Side-chain choices in a minibinder for the flavohemoprotein B globin domain

Target, the globin domain of Dictyostelium discoideum flavohemoprotein B: MLSQKSIQIIKSTVPLLEKYGVEITSLFYKNMFEAQPQFLNIFNHSNQRNQKQPVALANTILQSAIHIEKLNEINLMPIVHKHVALGITPEMYPIVGAHLLGAMKTVMQDEATPEIMAAWTEAYRAVAQAFMDAEE

Starting binder, 89 residues: SDDDTIREILRGAVAVFLALREAILFGVNGSRKEERFIVREAKRLLRAVKKQIKKSKSPEKLEDLKSLKSLIEFNLRFALDYFDIPPNE

Modelled complex:
């Protein structure tokens, strides 16, 4: 569950996500697969979708920020998709988060204030914790 | 009640959104059947929220319903595009 302060900060990042979103997700995938080559077997089942993935993820992150109250209100952890998590271990969630948040910091530079980074870190941890709990 | 119905639409819309986001993040492909199911659910929820908008007389509920509709519209457009499903399926 996110704090109200974090919710408001996340909502305030919508213009930044509109401006930088695809650059953030492109850098995320590039850095993550360079550091974790074994993830390529898990994260990418279709070449047709490889080119769409950064744009698609950027759009879902943008919508996550726009609708953050709805996402925070509804806890659907258990079922969301065992098949989505196929081959995903609990240890991967912090690694994925570090690369995603790191890419956000790198691309946005000074516009990624400590408060913005703290809010998105809290949001990622809440989602990651829900998935890790569901896998047990 | 109408409040129960609205909450079920909200739960459904969030469930579809989370399924799409996780599929994209991890690059996991569902079967074509699963992908089409997601599109049909988004279409069903869109019809349901439009019906609730038509019935509602509360300005606050209308504002919430319009916001919910926008998430469902994103889910539908996004699933059609990402899964390469023609709009008439």
């Amino acid at each position: 569950m996110l704090s109200q302060k974090s919710i408001q900060i996340i909502k305030s990042t919508v213009p930044l996500l509109e401006k930088y979103g695809v650059e953030i997700t492109s850098l995320f995938y590039k850095n993550m697969f360079e550091a974790q080559p074994q993830f390529l077997n898990i994260f990418n089942h279709s070449n047709q979708r490889n080119q769409k993935q950064p744009v698609a993820l950027a759009n879902t992150i943008l919508q996550s920020a726009i609708h953050i109250e709805k996402l925070n209100e509804i806890n659907l952890m258990p079922i969301v998709h065992k098949h989505v998590a196929l081959g995903i271990t609990p240890e991967m969630y912090p690694i994925v988060g570090a690369h995603l948040l790191g890419a956000m910091k790198t691309v946005m530079q000074d516009e990624a204030t400590p408060e913005i980074m703290a809010a998105w870190t809290e949001a990622y941890r809440a989602v990651a914790q829900a998935f890790m709990d569901a896998e047990e | 009640s109408d409040d129960d119905t609205i909450r079920e639409i909200l739960r459904g819309a969030v469930a579809v959104f989370l399924a799409l986001r996780e599929a994209i993040l991890f690059g996991v492909n569902g079967s074509r059947k699963e992908e089409r199911f997601i599109v049909r659910e988004a279409k069903r929820l869109l019809r349901a929220v439009k019906k609730q908008i038509k019935k509602s007389k509360s300005p606050e509920k209308l504002e919430d319903l319009k916001s919910l509709k926008s998430l469902i519209e994103f889910n539908l457009r996004f699933a059609l595009d990402y899964f390469d499903i023609p709009p008439n399926e």

The target site is mostly helical, mixing nonpolar residues such as Leu57, Leu71 and Phe131 with polar ones such as Arg49, Thr60 and Lys70. The starting binder meets it mainly through helices 1 and 3. All structures and binding effects here are computed rather than measured, and may be mistaken. Each design is compared with the parent sequence, meaning the best one so far, and only improvements are carried forward.

1. Problem: Binder Leu10 (helix 1) rests on target Lys70 and Ile74, and binder Phe78 (helix 3) on target Ala56 and Asn59. L10Q with F78Q: keep or toss? Solution: Keep; predicted binding improves, and both enter the parent sequence. Gln10 retains only the Lys70 contact, while Gln78 hydrogen-bonds to target Thr60 and the Ala56 backbone. Satisfying these polar groups may help, but neither substitution is tested alone.

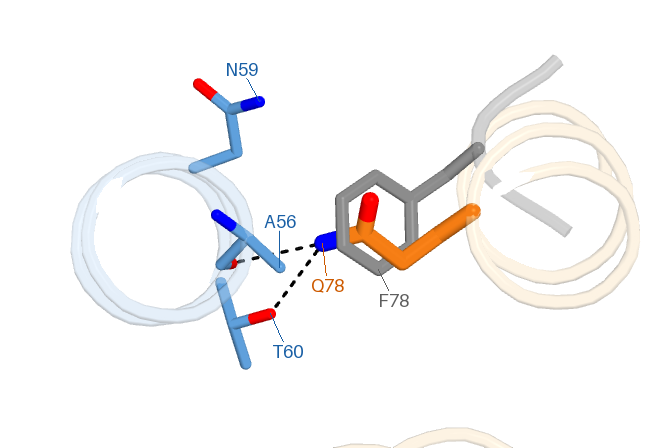
F78Q beside target Ala56, Asn59 and Thr60, with the old side chain gray, the new one orange and target residues blue. These views use one predicted model apiece and draw its polar contacts as dashes; some don't hold up in repeat predictions, and the text doesn't count them.

2. Problem: Binder Val14 (helix 1) touches target Lys70, Leu71 and Ile74. What verdict would you give V14M? Solution: Unfavourable; predicted binding goes down. Methionine also reaches target His67 and Leu76, while binder Gln10 loses target Lys70. The extra reach evidently does not pay, though the contacts leave the cause unclear.

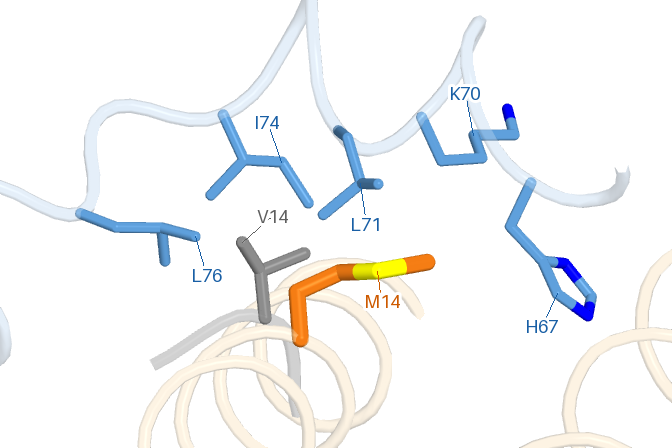
V14M with target His67, Lys70, Leu71, Ile74 and Leu76.

3. Problem: Binder Ser67 (helix 3) hydrogen-bonds to target Lys70. If we make S67E, do we lose affinity? Solution: No, predicted affinity is kept. Glutamate forms a salt bridge with the same lysine, perhaps just trading one polar interaction for another of similar worth.

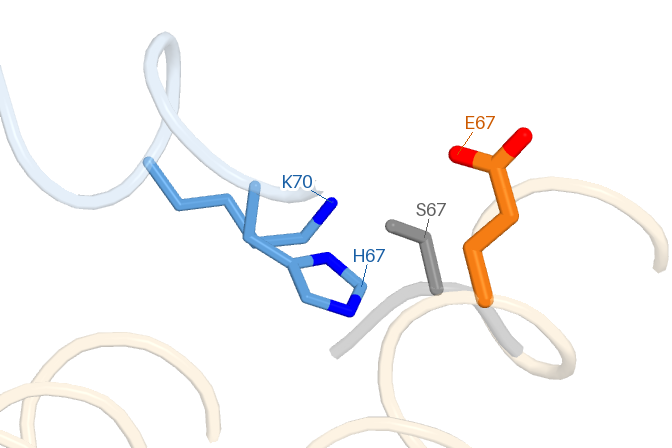
S67E with target His67 and Lys70.

4. Problem: Binder Asn29 (loop) hydrogen-bonds to target His45, and binder Tyr82 (helix 3) lies against target Arg49, Lys52 and Ala56. Claim: N29S with Y82F binds better than the parent sequence. Agree or disagree? Solution: Disagree; it is predicted to be about equal. Ser29 bonds to target Arg49 instead, and Phe82 keeps the ring's contacts and adds target Gln53, suggesting that the tyrosine hydroxyl is dispensable.

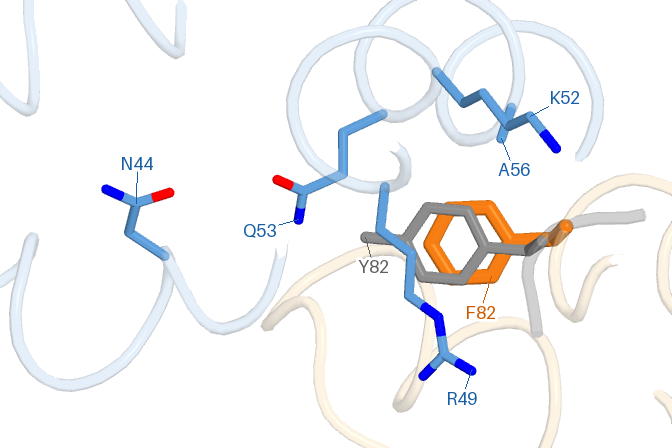
Y82F with target Arg49, Lys52, Gln53 and Ala56.

5. Problem: Binder Val14 still sits against target Lys70, Leu71 and Ile74. Does V14F improve complementarity? Solution: No, modelled binding is essentially unchanged. The ring adds target His67, but binder Gln10 and Ser67 lose Lys70, possibly cancelling the gain. Since phenylalanine is tolerated, size alone cannot explain the methionine result.

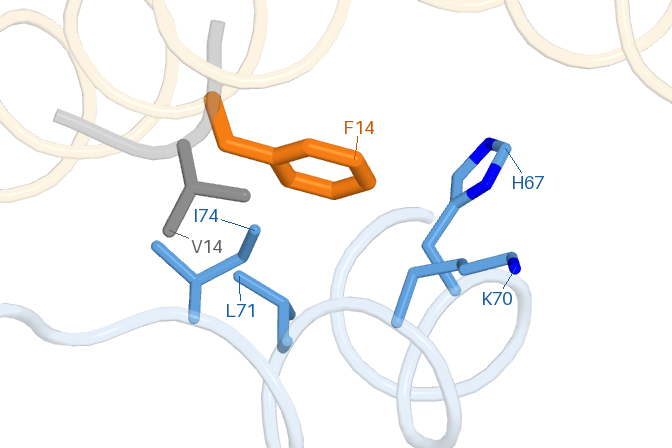
V14F with target His67, Lys70, Leu71 and Ile74.

6. Problem: Binder Leu18 (helix 1) only grazes target Leu71 and Phe131. Does L18F outperform the parent sequence? Solution: Yes, it is predicted to bind slightly better, and it is carried forward. Phe18 settles against target Leu71, Ile74, Leu76 and Val127, probably filling nonpolar space that leucine leaves open.

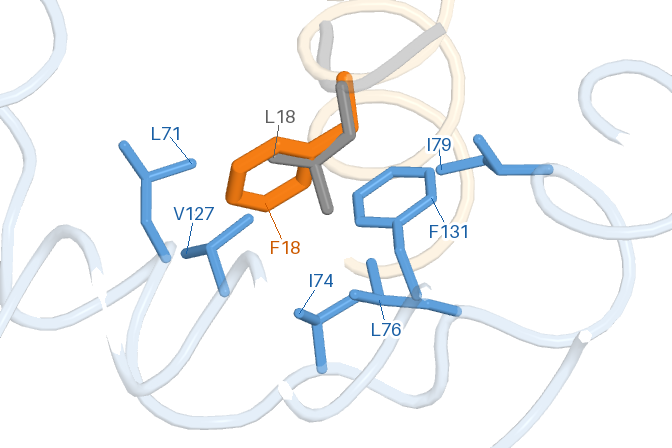
L18F with target Leu71, Ile74, Leu76, Val127 and Phe131.

7. Problem: Binder Glu22 (helix 1) hydrogen-bonds to target Tyr93 and touches target Phe131. E22A: keep or toss? Solution: Toss; predicted binding worsens sharply. Alanine loses both partners and touches target His83 instead, and contacts shift along helix 1. Glutamate's length and polar tip may help seat that helix.

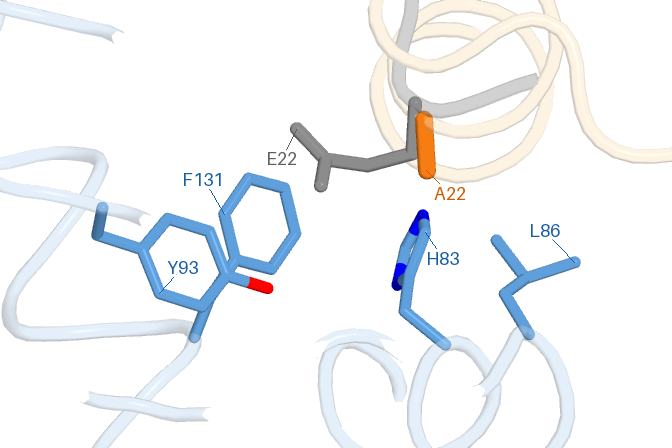
E22A with target His83, Tyr93 and Phe131.

8. Problem: Binder Ile24 (helix 1) lies on target Ala56 and Leu57, its backbone bonded to target Tyr29 and Gln53. Binder Asn29 now touches target Asn44 and bonds to target Arg49. What verdict would you give I24F with N29H? Solution: Neutral; computed binding is flat. Phe24 preserves isoleucine's contacts and His29 hydrogen-bonds to Asn44, while binder Glu35 loses its salt bridge to Arg49. Position 24 appears to accept another nonpolar residue, at least in this pairing.

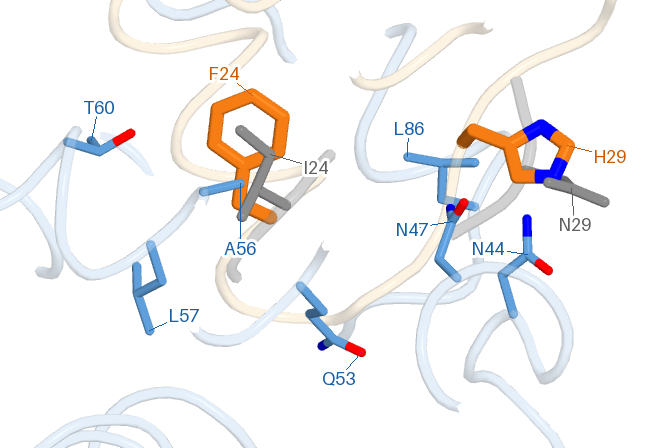
I24F and N29H with target Asn44, Gln53, Ala56 and Leu57.

9. Problem: Binder Arg21 (helix 1) touches target Thr60, and binder Leu68 (helix 3) touches target Lys70. If we make R21H and L68Y, do we lose affinity? Solution: Yes, predicted affinity falls. Both positions keep their partners, but binder Gln10 and Val14 lose Lys70, and binder Phe17 loses target Gln63. The rings may displace helix 1, though neither can be singled out.

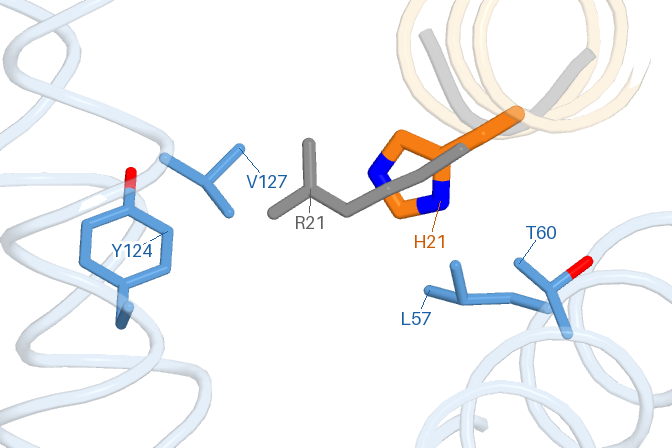
R21H with target Leu57, Thr60, Tyr124 and Val127.

10. Problem: Binder Phe18 nestles among target Leu71, Ile74, Leu76 and Val127. Claim: F18M binds better than the parent sequence. Agree or disagree? Solution: Disagree; the prediction is about equal. Methionine contacts target Ile74 and Phe131, so a long, flexible nonpolar chain seems able to stand in for the ring.

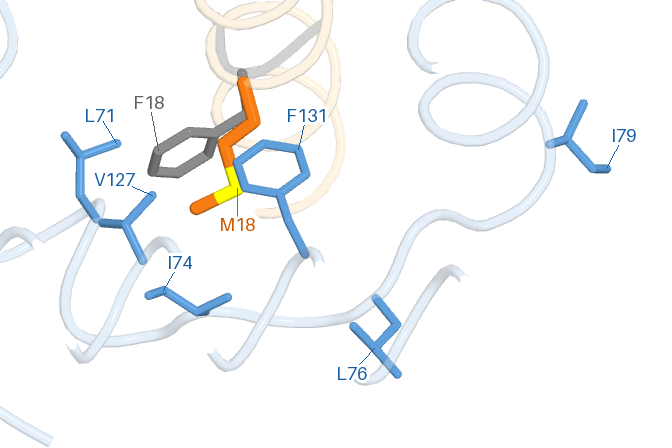
F18M with target Leu71, Ile74, Leu76, Val127 and Phe131.

11. Problem: Binder Asn29 contacts target Asn44 and Arg49. Does N29S alone improve complementarity? Solution: No, predicted binding stays about the same. Serine keeps the hydrogen bond to Arg49 and gives up Asn44, a contact that seems to matter little.

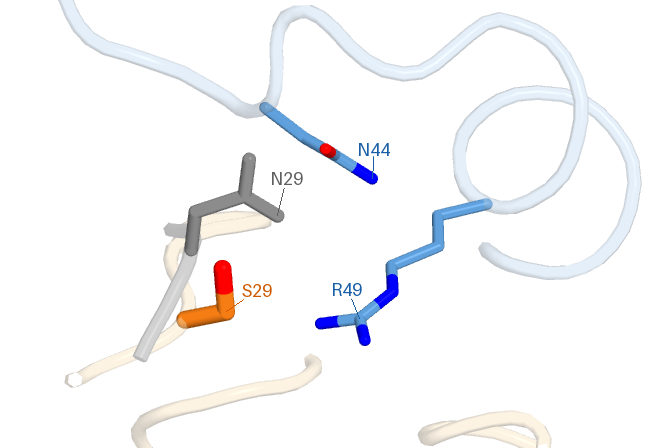
N29S with target Asn44 and Arg49.

12. Problem: Binder Phe17 (helix 1) covers target Thr60, Gln63, Ser64 and Leu71. Does F17Q outperform the parent sequence? Solution: No, it is predicted to underperform by a wide margin. Glutamine only brushes the first three, and binder Glu22 loses target Tyr93 and Phe131. Despite its polar neighbours, this position probably needs a broad packing surface.

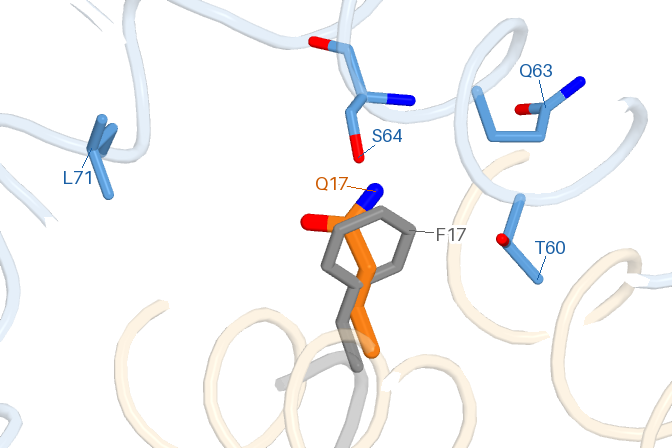
F17Q with target Thr60, Gln63, Ser64 and Leu71.

13. Problem: Binder Gly30 (loop) has no consistent contact with the target. G30Y: keep or toss? Solution: Keep; predicted binding improves, and Tyr30 joins the parent sequence. Its ring lies against target Ile79 and His83, likely extending the interface where glycine offers no side chain. Binder Glu22 loses its bond to target Tyr93, so that bond alone may not explain design 7.

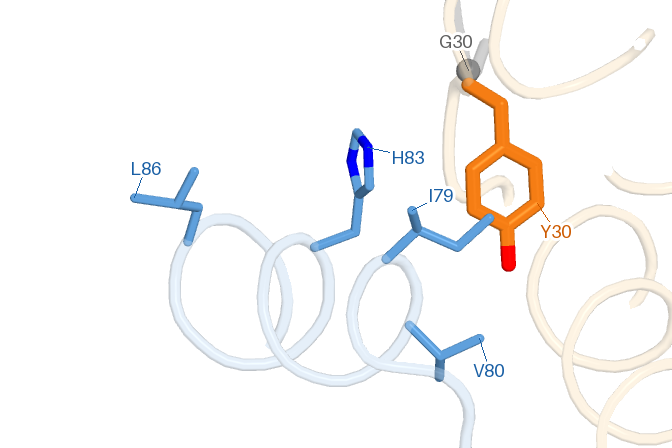
G30Y with target Ile79, Val80, His83 and Leu86.

14. Problem: Binder Ile24 still contacts target Ala56 and Leu57, with backbone bonds to target Tyr29 and Gln53. What verdict would you give I24E? Solution: Unfavourable; predicted binding drops steeply. Glutamate hydrogen-bonds to target Thr60 and the Leu57 backbone, but both original bonds disappear. The new ones probably cannot repay the cost of stripping water from a charge at this nonpolar patch.

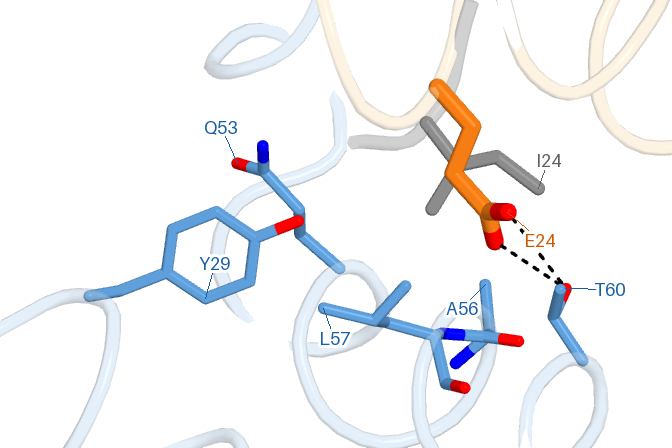
I24E with target Tyr29, Gln53, Ala56, Leu57 and Thr60.

15. Problem: Binder Phe74 (helix 3) leans on target Asn59 and Gln63. If we make F74L, do we lose affinity? Solution: Yes, the prediction is far worse. No reliable bound arrangement emerges, so leucine's contacts are unknown. A need for the larger, flat ring is plausible but unconfirmed.

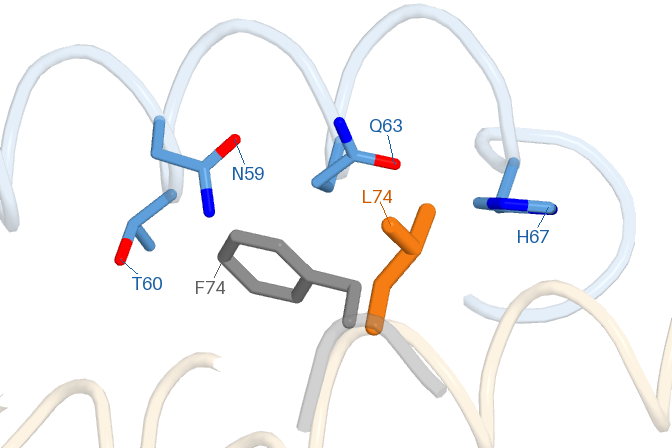
F74L with target Asn59, Thr60, Gln63 and His67.

16. Problem: Binder Arg21 rests against target Thr60. Claim: R21V binds better than the parent sequence. Agree or disagree? Solution: Disagree; modelled binding is about equal. Valine touches target Phe131 instead. Arginine's charge seems unnecessary, which still leaves open which substitution hurts design 9.

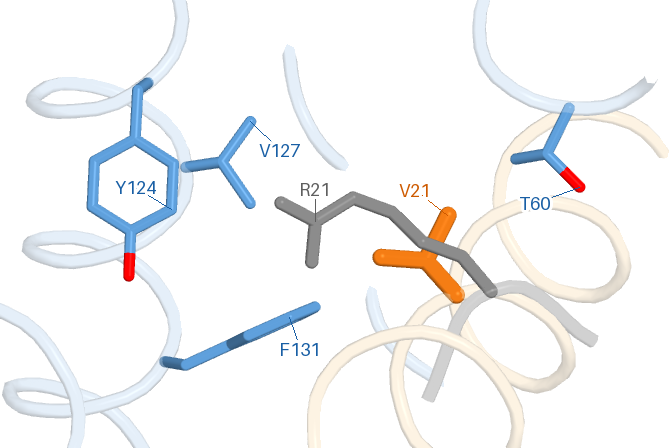
R21V with target Thr60, Tyr124, Val127 and Phe131.

17. Problem: Binder Asp84 (loop) makes only glancing contact with target Gln48 and Lys52. Does D84E improve complementarity? Solution: No, predicted binding holds level. The longer chain touches Gln48 and hydrogen-bonds to target Ser46, but losses elsewhere, including binder Arg11's bond to target Asn75, may offset this.

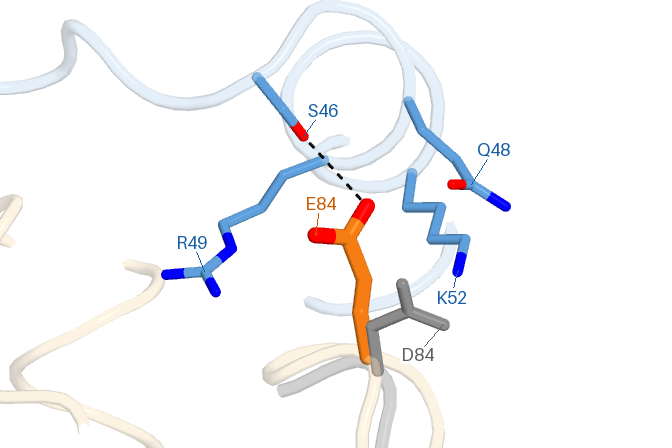
D84E with target Ser46, Gln48, Arg49 and Lys52.

The best overall is design 13, which carries L10Q, L18F, G30Y and F78Q. Its interface is modelled with confidence, and it is predicted to bind far better than the start.

Final binder: SDDDTIREIQRGAVAVFFALREAILFGVNYSRKEERFIVREAKRLLRAVKKQIKKSKSPEKLEDLKSLKSLIEFNLRQALDYFDIPPNE

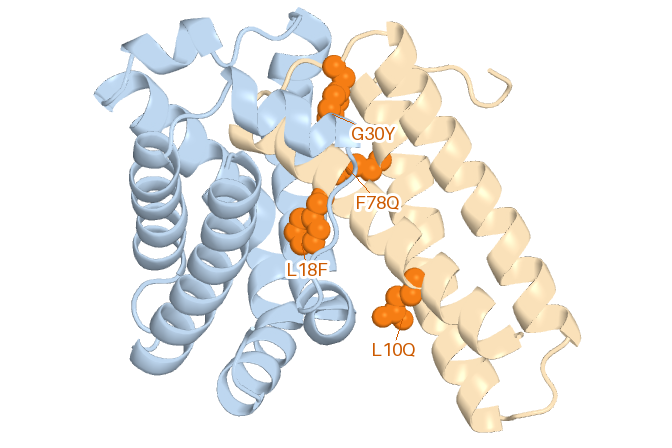
The final complex, with the target pale blue, the binder pale orange and side chains that differ from the start as orange spheres.

What does this target want? On binder helix 1, the predictions favour phenylalanine at 17, phenylalanine or methionine at 18, glutamate at 22 and a nonpolar side chain at 24. They also favour tyrosine at loop position 30, phenylalanine at 74 on helix 3, and glutamines at 10 and 78, tested only together. Binder positions 29, 67, 82 and 84 accept the alternatives tried, as 21 accepts valine, without predicted gain. The predictions argue against giving up the rings at 17 and 74, trimming 22 to alanine, placing a negative charge at 24, using methionine at 14, or combining histidine at 21 with tyrosine at 68.